The target is 4a-hydroxytetrahydrobiopterin dehydratase from Bacterioplanes sanyensis.

Target sequence: MSDKLSDDAIQAALSTLPQWQQQMLQGVAALQKDFRFNDFASAMAFAQQVAKLADEHDHHPQLTITYGHVEVLWWSHDVNGISQRDVRLAELCEGL

Starting nanobody, numbered sequentially along the chain: QVQLQESGGGLVQAGSSLRLACAATGSDYIILIMGWYRQAPGKQRGMVAIIKRGGATEYADSVKGRFTISRDNAKNTVYLQMNSLKPEDTATYYCHARALPLDPGTVLSTDYWGQGTQVTVSS

The predicted pose of the binder on its target:
Amino acid sequence: MSDKLSDDAIQAALSTLPQWQQQMLQGVAALQKDFRFNDFASAMAFAQQVAKLADEHDHHPQLTITYGHVEVLWWSHDVNGISQRDVRLAELCEGL
Amino acid sequence: QVQLQESGGGLVQAGSSLRLACAATGSDYIILIMGWYRQAPGKQRGMVAIIKRGGATEYADSVKGRFTISRDNAKNTVYLQMNSLKPEDTATYYCHARALPLDPGTVLSTDYWGQGTQVTVSS
């Protein structure tokens, strides 16, 4: 069971997650990063890796895919904010 | 914990090649990123090359085209092939790993460092 993280816990997590930031998504805090690529095919391939990761953990992000760019947002609906699971998945994205 | 053991350093002439290896040991971790950093006397430690679990690589501009990072998944070992060595490549080379515990209750990754291996390139 994941708990909603405090502001201090979010800042501690962000210190280990380069180029991630906290972003408000319709009033709910999320972990956000923009991943950059040389073309659309490379962006799509990365997004597919994120999708596989999400399915393996039964927790899914918002993905926005444009030419050379994948925006990834992790948050947890059940706590209306950022939980430990969101941080773990953001960390796992750094290994893709 | 993850433990990193480097090998392959030495003294070589300019233009020569060396291959560094870094073996990662430990259980209950996912290694997200492995790589090599170097520190020359009077300089700050800087990234040389990294390889991500998913296969992506990144190199410092000063080594592009000369150095190649690779991974042997069966041995949990990362290699740095260093070709066309120059005196300015002289440094202590440190293996680095960023690892995430398998325990899902522990959500923060941790950086691990080897003790370093010396590479000296003479004219």

All structures and binding outcomes here are computed predictions, and none has been measured in an assay.

The first candidate carries T106G and V107Y in CDR3, where T106 makes a backbone hydrogen bond to target R88 and V107 packs against target Q84, V87 and R88. This variant is predicted to bind far better and becomes the current lead. G106 keeps the bond, and Y107 additionally reaches target L5, plausibly burying more surface. Binder K52 gains a hydrogen bond to the target E94 backbone, while binder P104 eases off R88.

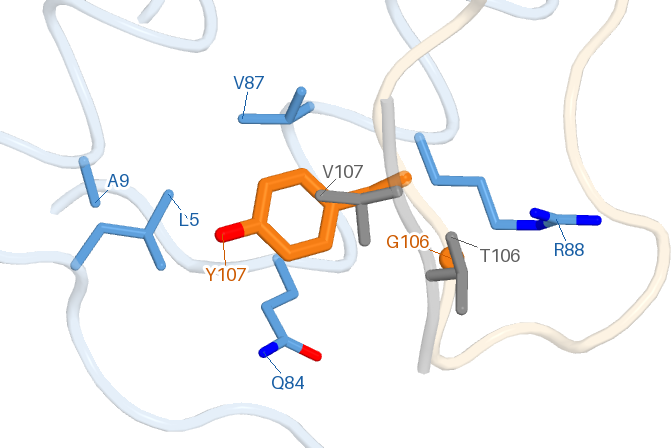
T106G and V107Y near target L5, Q84, V87 and R88, with old side chains gray, new ones orange and target residues blue. The close-ups each come from a single predicted structure, whose polar contacts are dashed; some don't hold up in repeat predictions, and the text doesn't count them.

P104Y and L108I alter CDR3 residues that graze target R88 and rest on target A13, respectively. The prediction is a far worse binder. Y104 only brushes target R85 and R88, and I108 leaves A13 to skim T16 and E91. Lost packing or lost proline rigidity could be responsible.

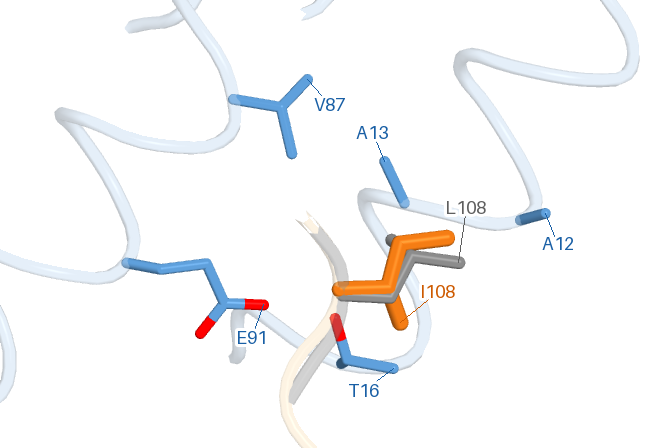
L108I near target A13, T16 and E91.

R98S and L100R change two CDR3 residues: R98 hydrogen-bonds to the target T16 backbone, and L100 lies against target R88, E91 and L92. The variant is expected to bind much more weakly than the current lead. No reliable pose emerges. Serine may be too short to reach T16, and arginine may be repelled by R88.

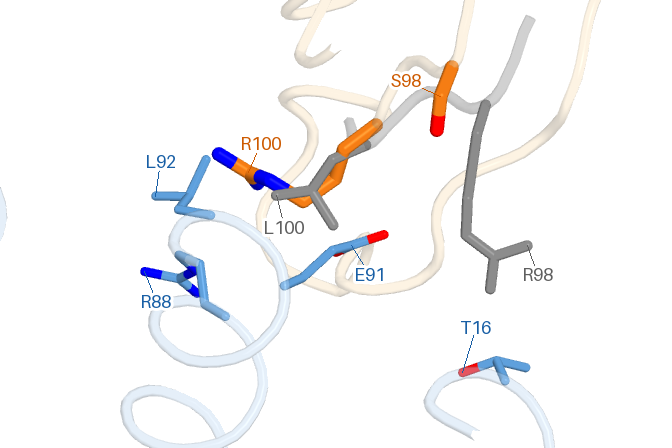
R98S and L100R near target T16, R88, E91 and L92.

Y107Q replaces the tyrosine covering target L5, Q84, V87 and R88. The computed verdict is a loss. Q107 holds no stable contact, and binder D103 and G106 lose their backbone bonds to R88, although binder L108 gains target T16. The ring therefore seems to help position the loop.

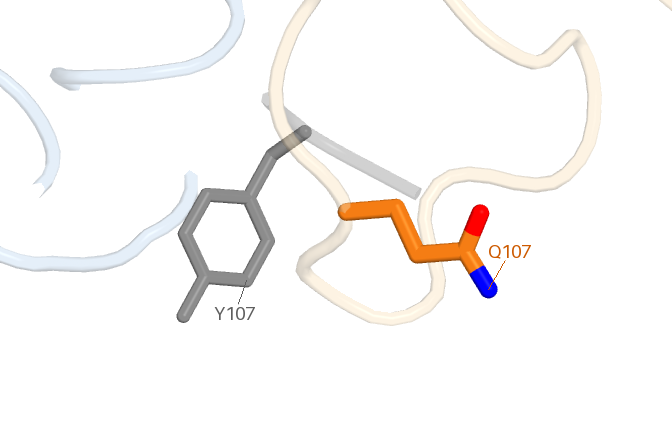
Y107Q, with the old binder laid onto the new pose and no target residue close enough to draw.

The next candidate combines K52F in CDR2 with S109N in CDR3. K52 bonds to the target E94 backbone and touches G95, while S109 bonds to target E91 through both backbone and side chain. From the prediction, one would expect much weaker binding than with the current lead. The model cannot place the binder confidently, perhaps because both polar attachments are disturbed.

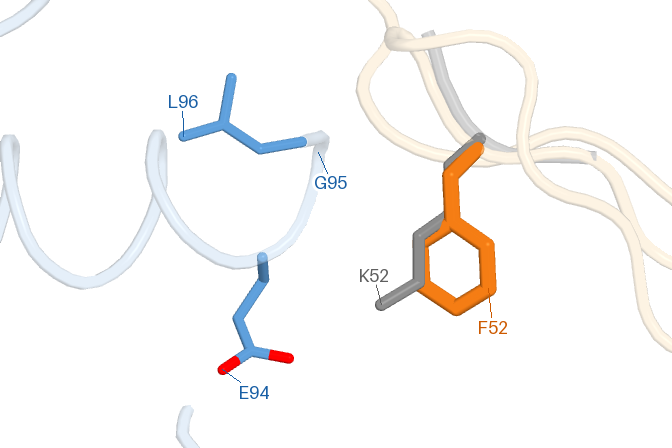
K52F laid onto the earlier pose, near target E94, G95 and L96.

L32D changes a CDR1 leucine that sits against target E91 and L92. The interface is predicted to be far weaker, with no dependable pose. Aspartate probably fails by removing nonpolar packing and bringing a negative charge beside E91.

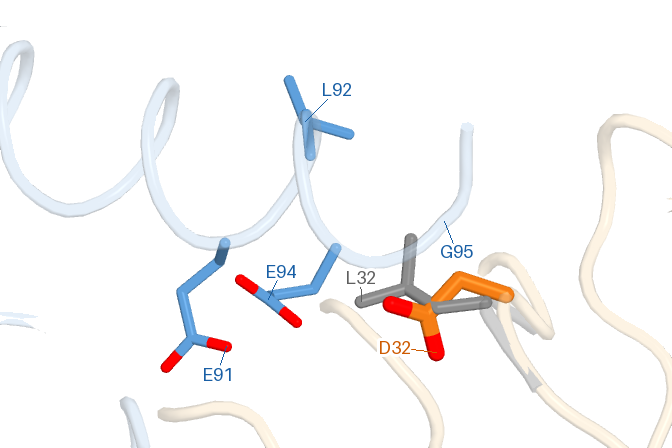
L32D laid onto the earlier pose, near target E91 and L92.

Y107V and S109A alter the tyrosine spanning target L5, Q84, V87 and R88 and the serine bonded to target E91. The model predicts a far worse binder and offers no convincing pose. Losing the ring and the hydroxyl together may loosen the CDR3 hold on this helix.

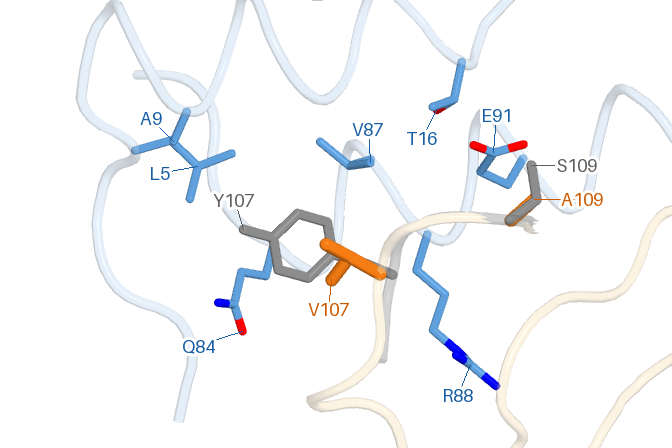
Y107V and S109A near target L5, V87, R88 and E91.

A56R lengthens a CDR2 residue that only grazes target L96. The variant is predicted to bind more strongly, and it becomes the current lead. R56 packs against target F37 and L96 and bonds to the L96 backbone, while binder R53 settles against target G95. Arginine's reach and hydrogen-bond donors appear to suit the end of the target chain.

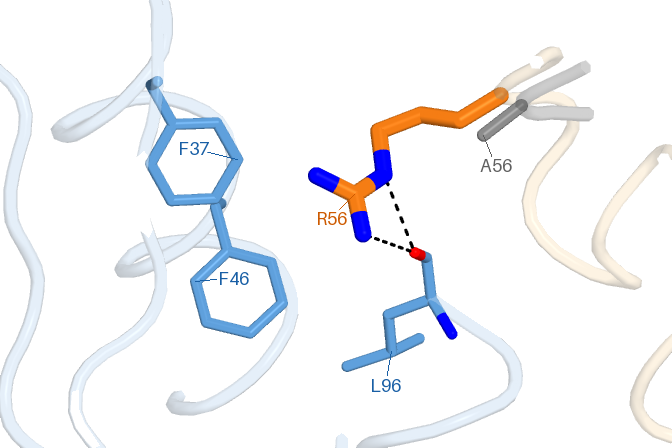
A56R near target F37, F46 and L96.

L100G and Y107R replace the two CDR3 side chains that pack on target R88, with L100 also touching E91 and L92, and Y107 touching L5, Q84 and V87. The computed result is a large loss, without a trustworthy pose. Removing nonpolar bulk and adding positive charge near R88 are both likely causes.

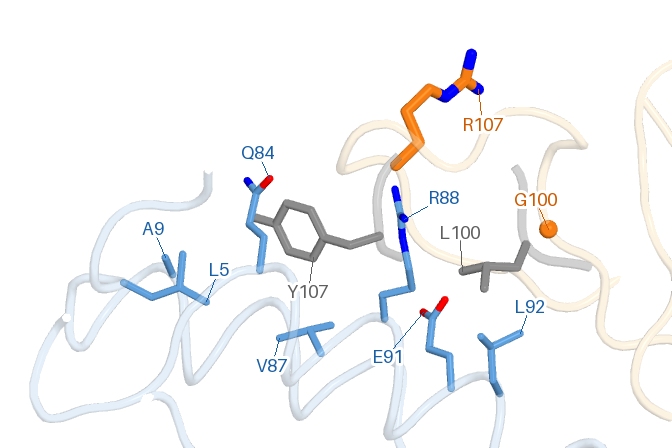
L100G and Y107R near target L5, V87, R88 and L92.

R56K replaces the arginine that contacts target F37 and L96. Compared with the current lead, this variant is expected to bind more weakly. K56 merely brushes L96, much as alanine did. Charge alone thus seems insufficient, and the flat guanidinium group probably supplies both packing and hydrogen bonding.

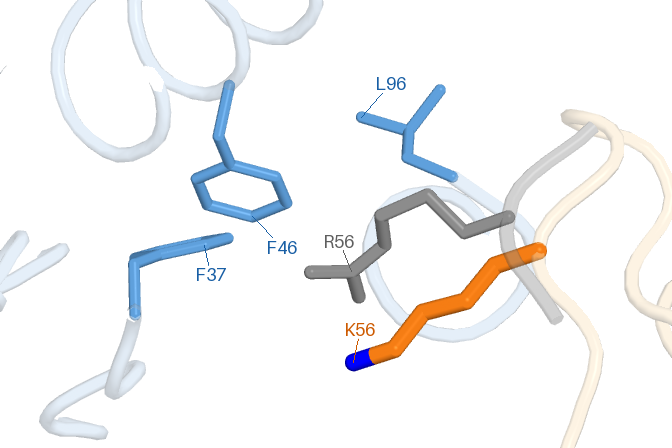
R56K near target F37, F46 and L96.

R98K makes the same exchange at the CDR3 residue bonded to the target T16 backbone. The interface is predicted to be stronger, and the mutation is carried forward. K98 keeps that bond, forms a salt bridge with target E91 and packs against E94, which binder I33 now also touches. The compact amine may fit between these partners better than guanidinium.

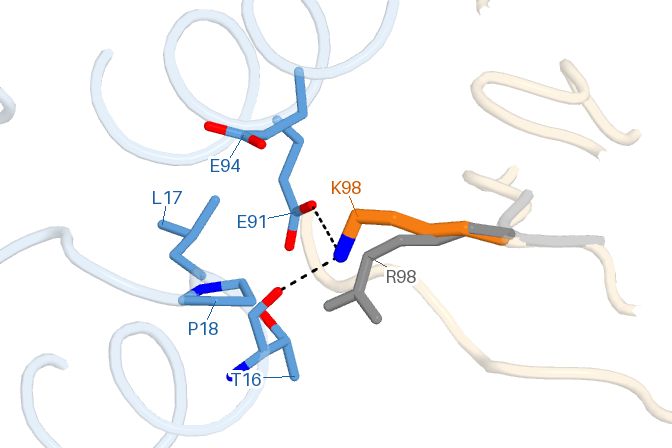
R98K near target T16, E91 and E94.

Y107M substitutes methionine for the ring on target L5, Q84, V87 and R88. The prediction is a far worse binder. M107 keeps the first three contacts but loses R88, and binder I33 leaves target E94. A flexible nonpolar chain apparently cannot replace an aromatic face beside arginine.

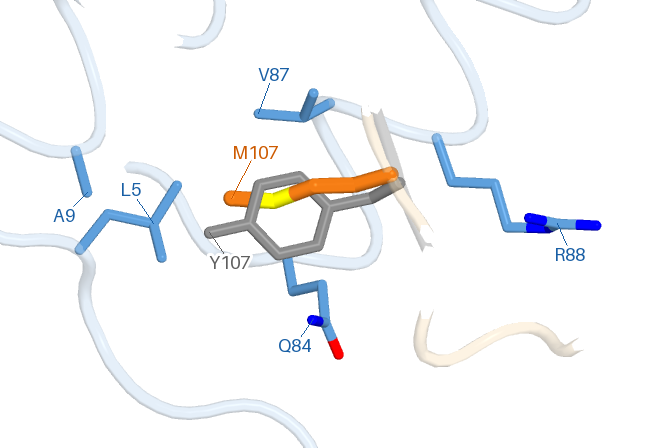
Y107M near target L5, Q84, V87 and R88.

Y107V, now alone, restores the starting residue at this same four-residue patch. The variant is predicted to bind more weakly than the current lead. V107 touches only target Q84 and V87. Binder L32 and I33 lose target E91 and E94, respectively, and the K98 salt bridge breaks. This suggests that tyrosine contributed to the first candidate's gain, though the contacts do not explain why valine fares less badly than methionine.

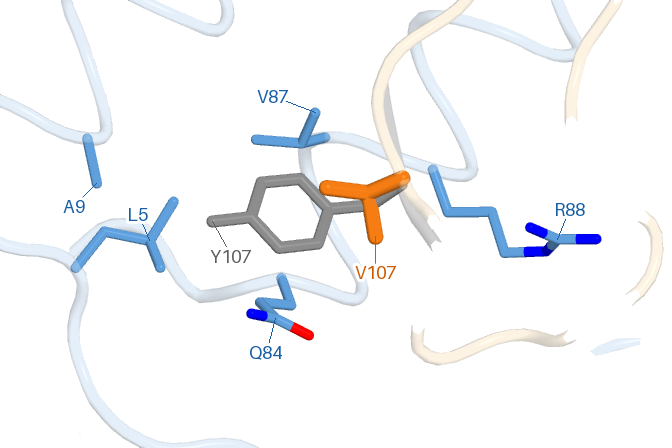
Y107V near target L5, Q84, V87 and R88.

L108E puts a charge on the CDR3 residue resting against target A13. The computed verdict is a loss. E108 still touches A13 and even bonds to its backbone, so the contacts alone do not explain this. Partly burying a carboxylate may cost more than the bond returns.

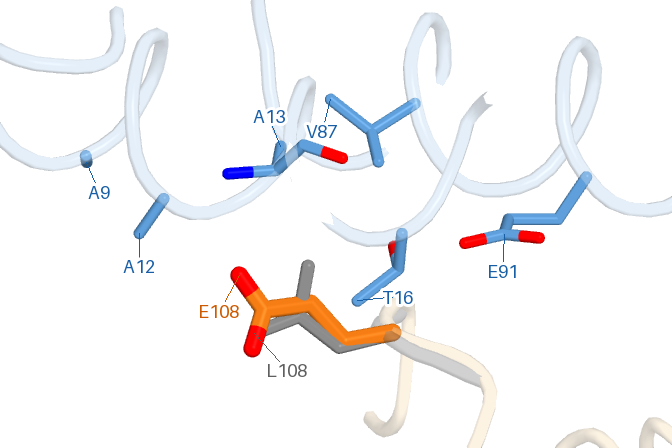
L108E near target A13, T16 and E91.

L32R replaces the CDR1 leucine, which now packs against target E91, L92 and G95. Far weaker binding is expected, and no credible pose is found. Since both charges fare badly here, the site probably needs nonpolar packing despite its acidic neighbors.

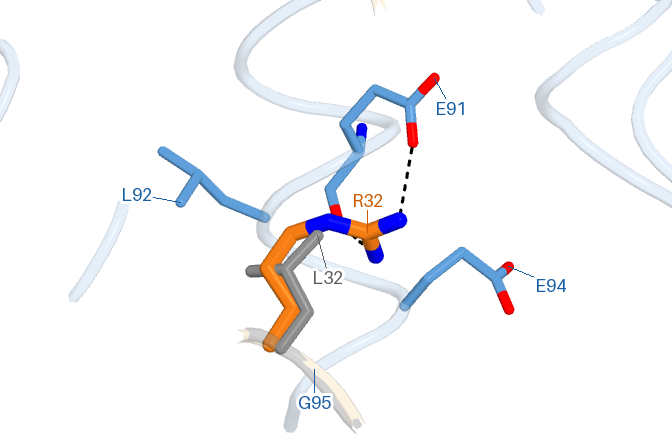
L32R near target E91, L92, E94 and G95.

K52S and K98Y replace two binder lysines. K52 lies on target G95 and L96, while K98 engages target T16, E91 and E94. The interface is predicted to be far weaker. S52 touches G95 and bonds to the L96 backbone, but Y98 retains only E94. Binder R56 gains target F35 and the E94 backbone yet approaches the like charge of target K33. Binder L32, L100 and L102 each lose a contact. The missing salt bridge may contribute, but neither mutation is tested alone.

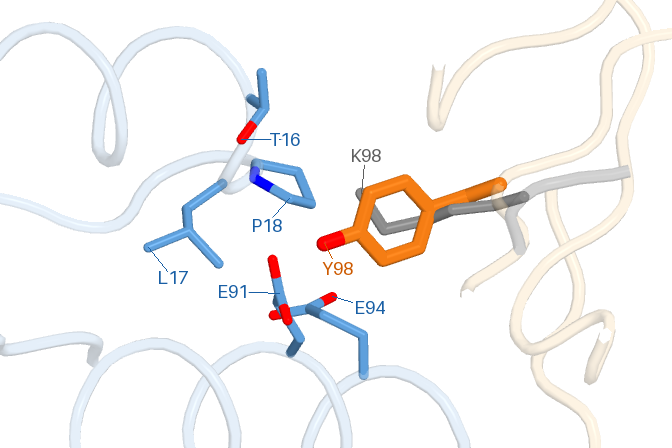
K98Y near target T16, E91 and E94.

R53K and G54A alter CDR2 residues whose backbones both bond to that of target G95, which R53 also packs against. The model predicts a better binder, and both mutations are kept. Those contacts persist, and A54 adds packing on target L96. Its methyl group is a plausible source of the gain, although K53 may share the credit.

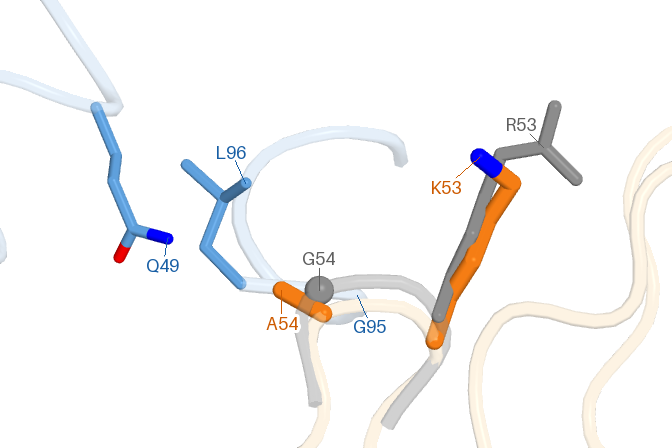
R53K and G54A near target Q49, G95 and L96.

K98N and S109N change two CDR3 residues that bond to target E91, with K98 also contacting T16 and E94. The variant is expected to bind far more weakly than the current lead. Its pose is unresolved. Asparagine cannot form the salt bridge and may be too bulky to substitute for serine.

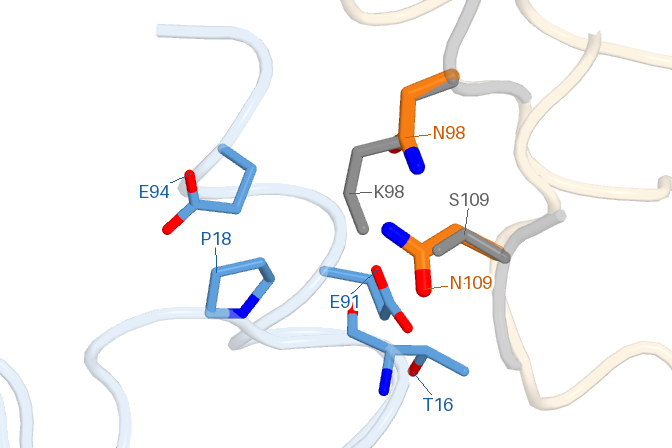
K98N and S109N laid onto the earlier pose, near target T16, E91 and E94.

The best design carries R53K, G54A, A56R, R98K, T106G and V107Y. It has a confidently modelled interface and is predicted to bind far better than the starting nanobody.

Final sequence: QVQLQESGGGLVQAGSSLRLACAATGSDYIILIMGWYRQAPGKQRGMVAIIKKAGRTEYADSVKGRFTISRDNAKNTVYLQMNSLKPEDTATYYCHAKALPLDPGGYLSTDYWGQGTQVTVSS

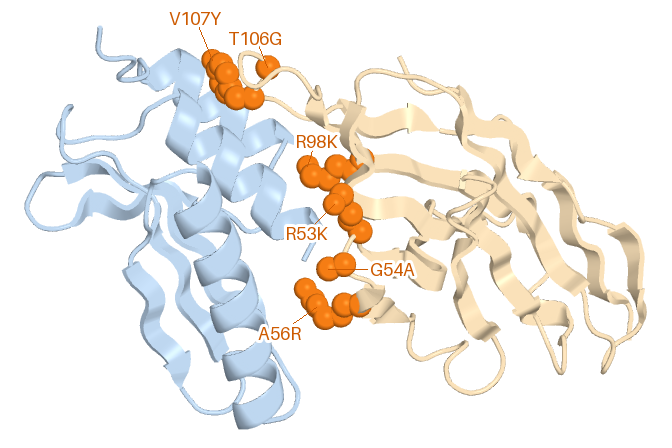
The final complex, with the target pale blue, the binder pale orange and side chains that differ from the start as orange spheres.

The predictions favor a binder that grips the target's last helix and chain end, from Q84 to L96. In CDR3, they favor tyrosine at 107 against target L5 and R88, and a loop whose backbone at 101, 102, 103 and 106 hydrogen-bonds to R88. Lysine at 98 and, less certainly, serine at 109 suit target E91. Leucine is favored at binder 32 and 108, and probably at 100. In CDR2, the predictions favor backbone bonds from 53 and 54 to target G95 and arginine at 56 against target F37 and L96, with more tentative support for K52 and A54.

They disfavor charges at the leucine positions, every tested replacement for Y107, and changes that remove the binder's bonds to E91. Lysine and arginine are not interchangeable on this surface: the model prefers arginine at 56 and lysine at 98.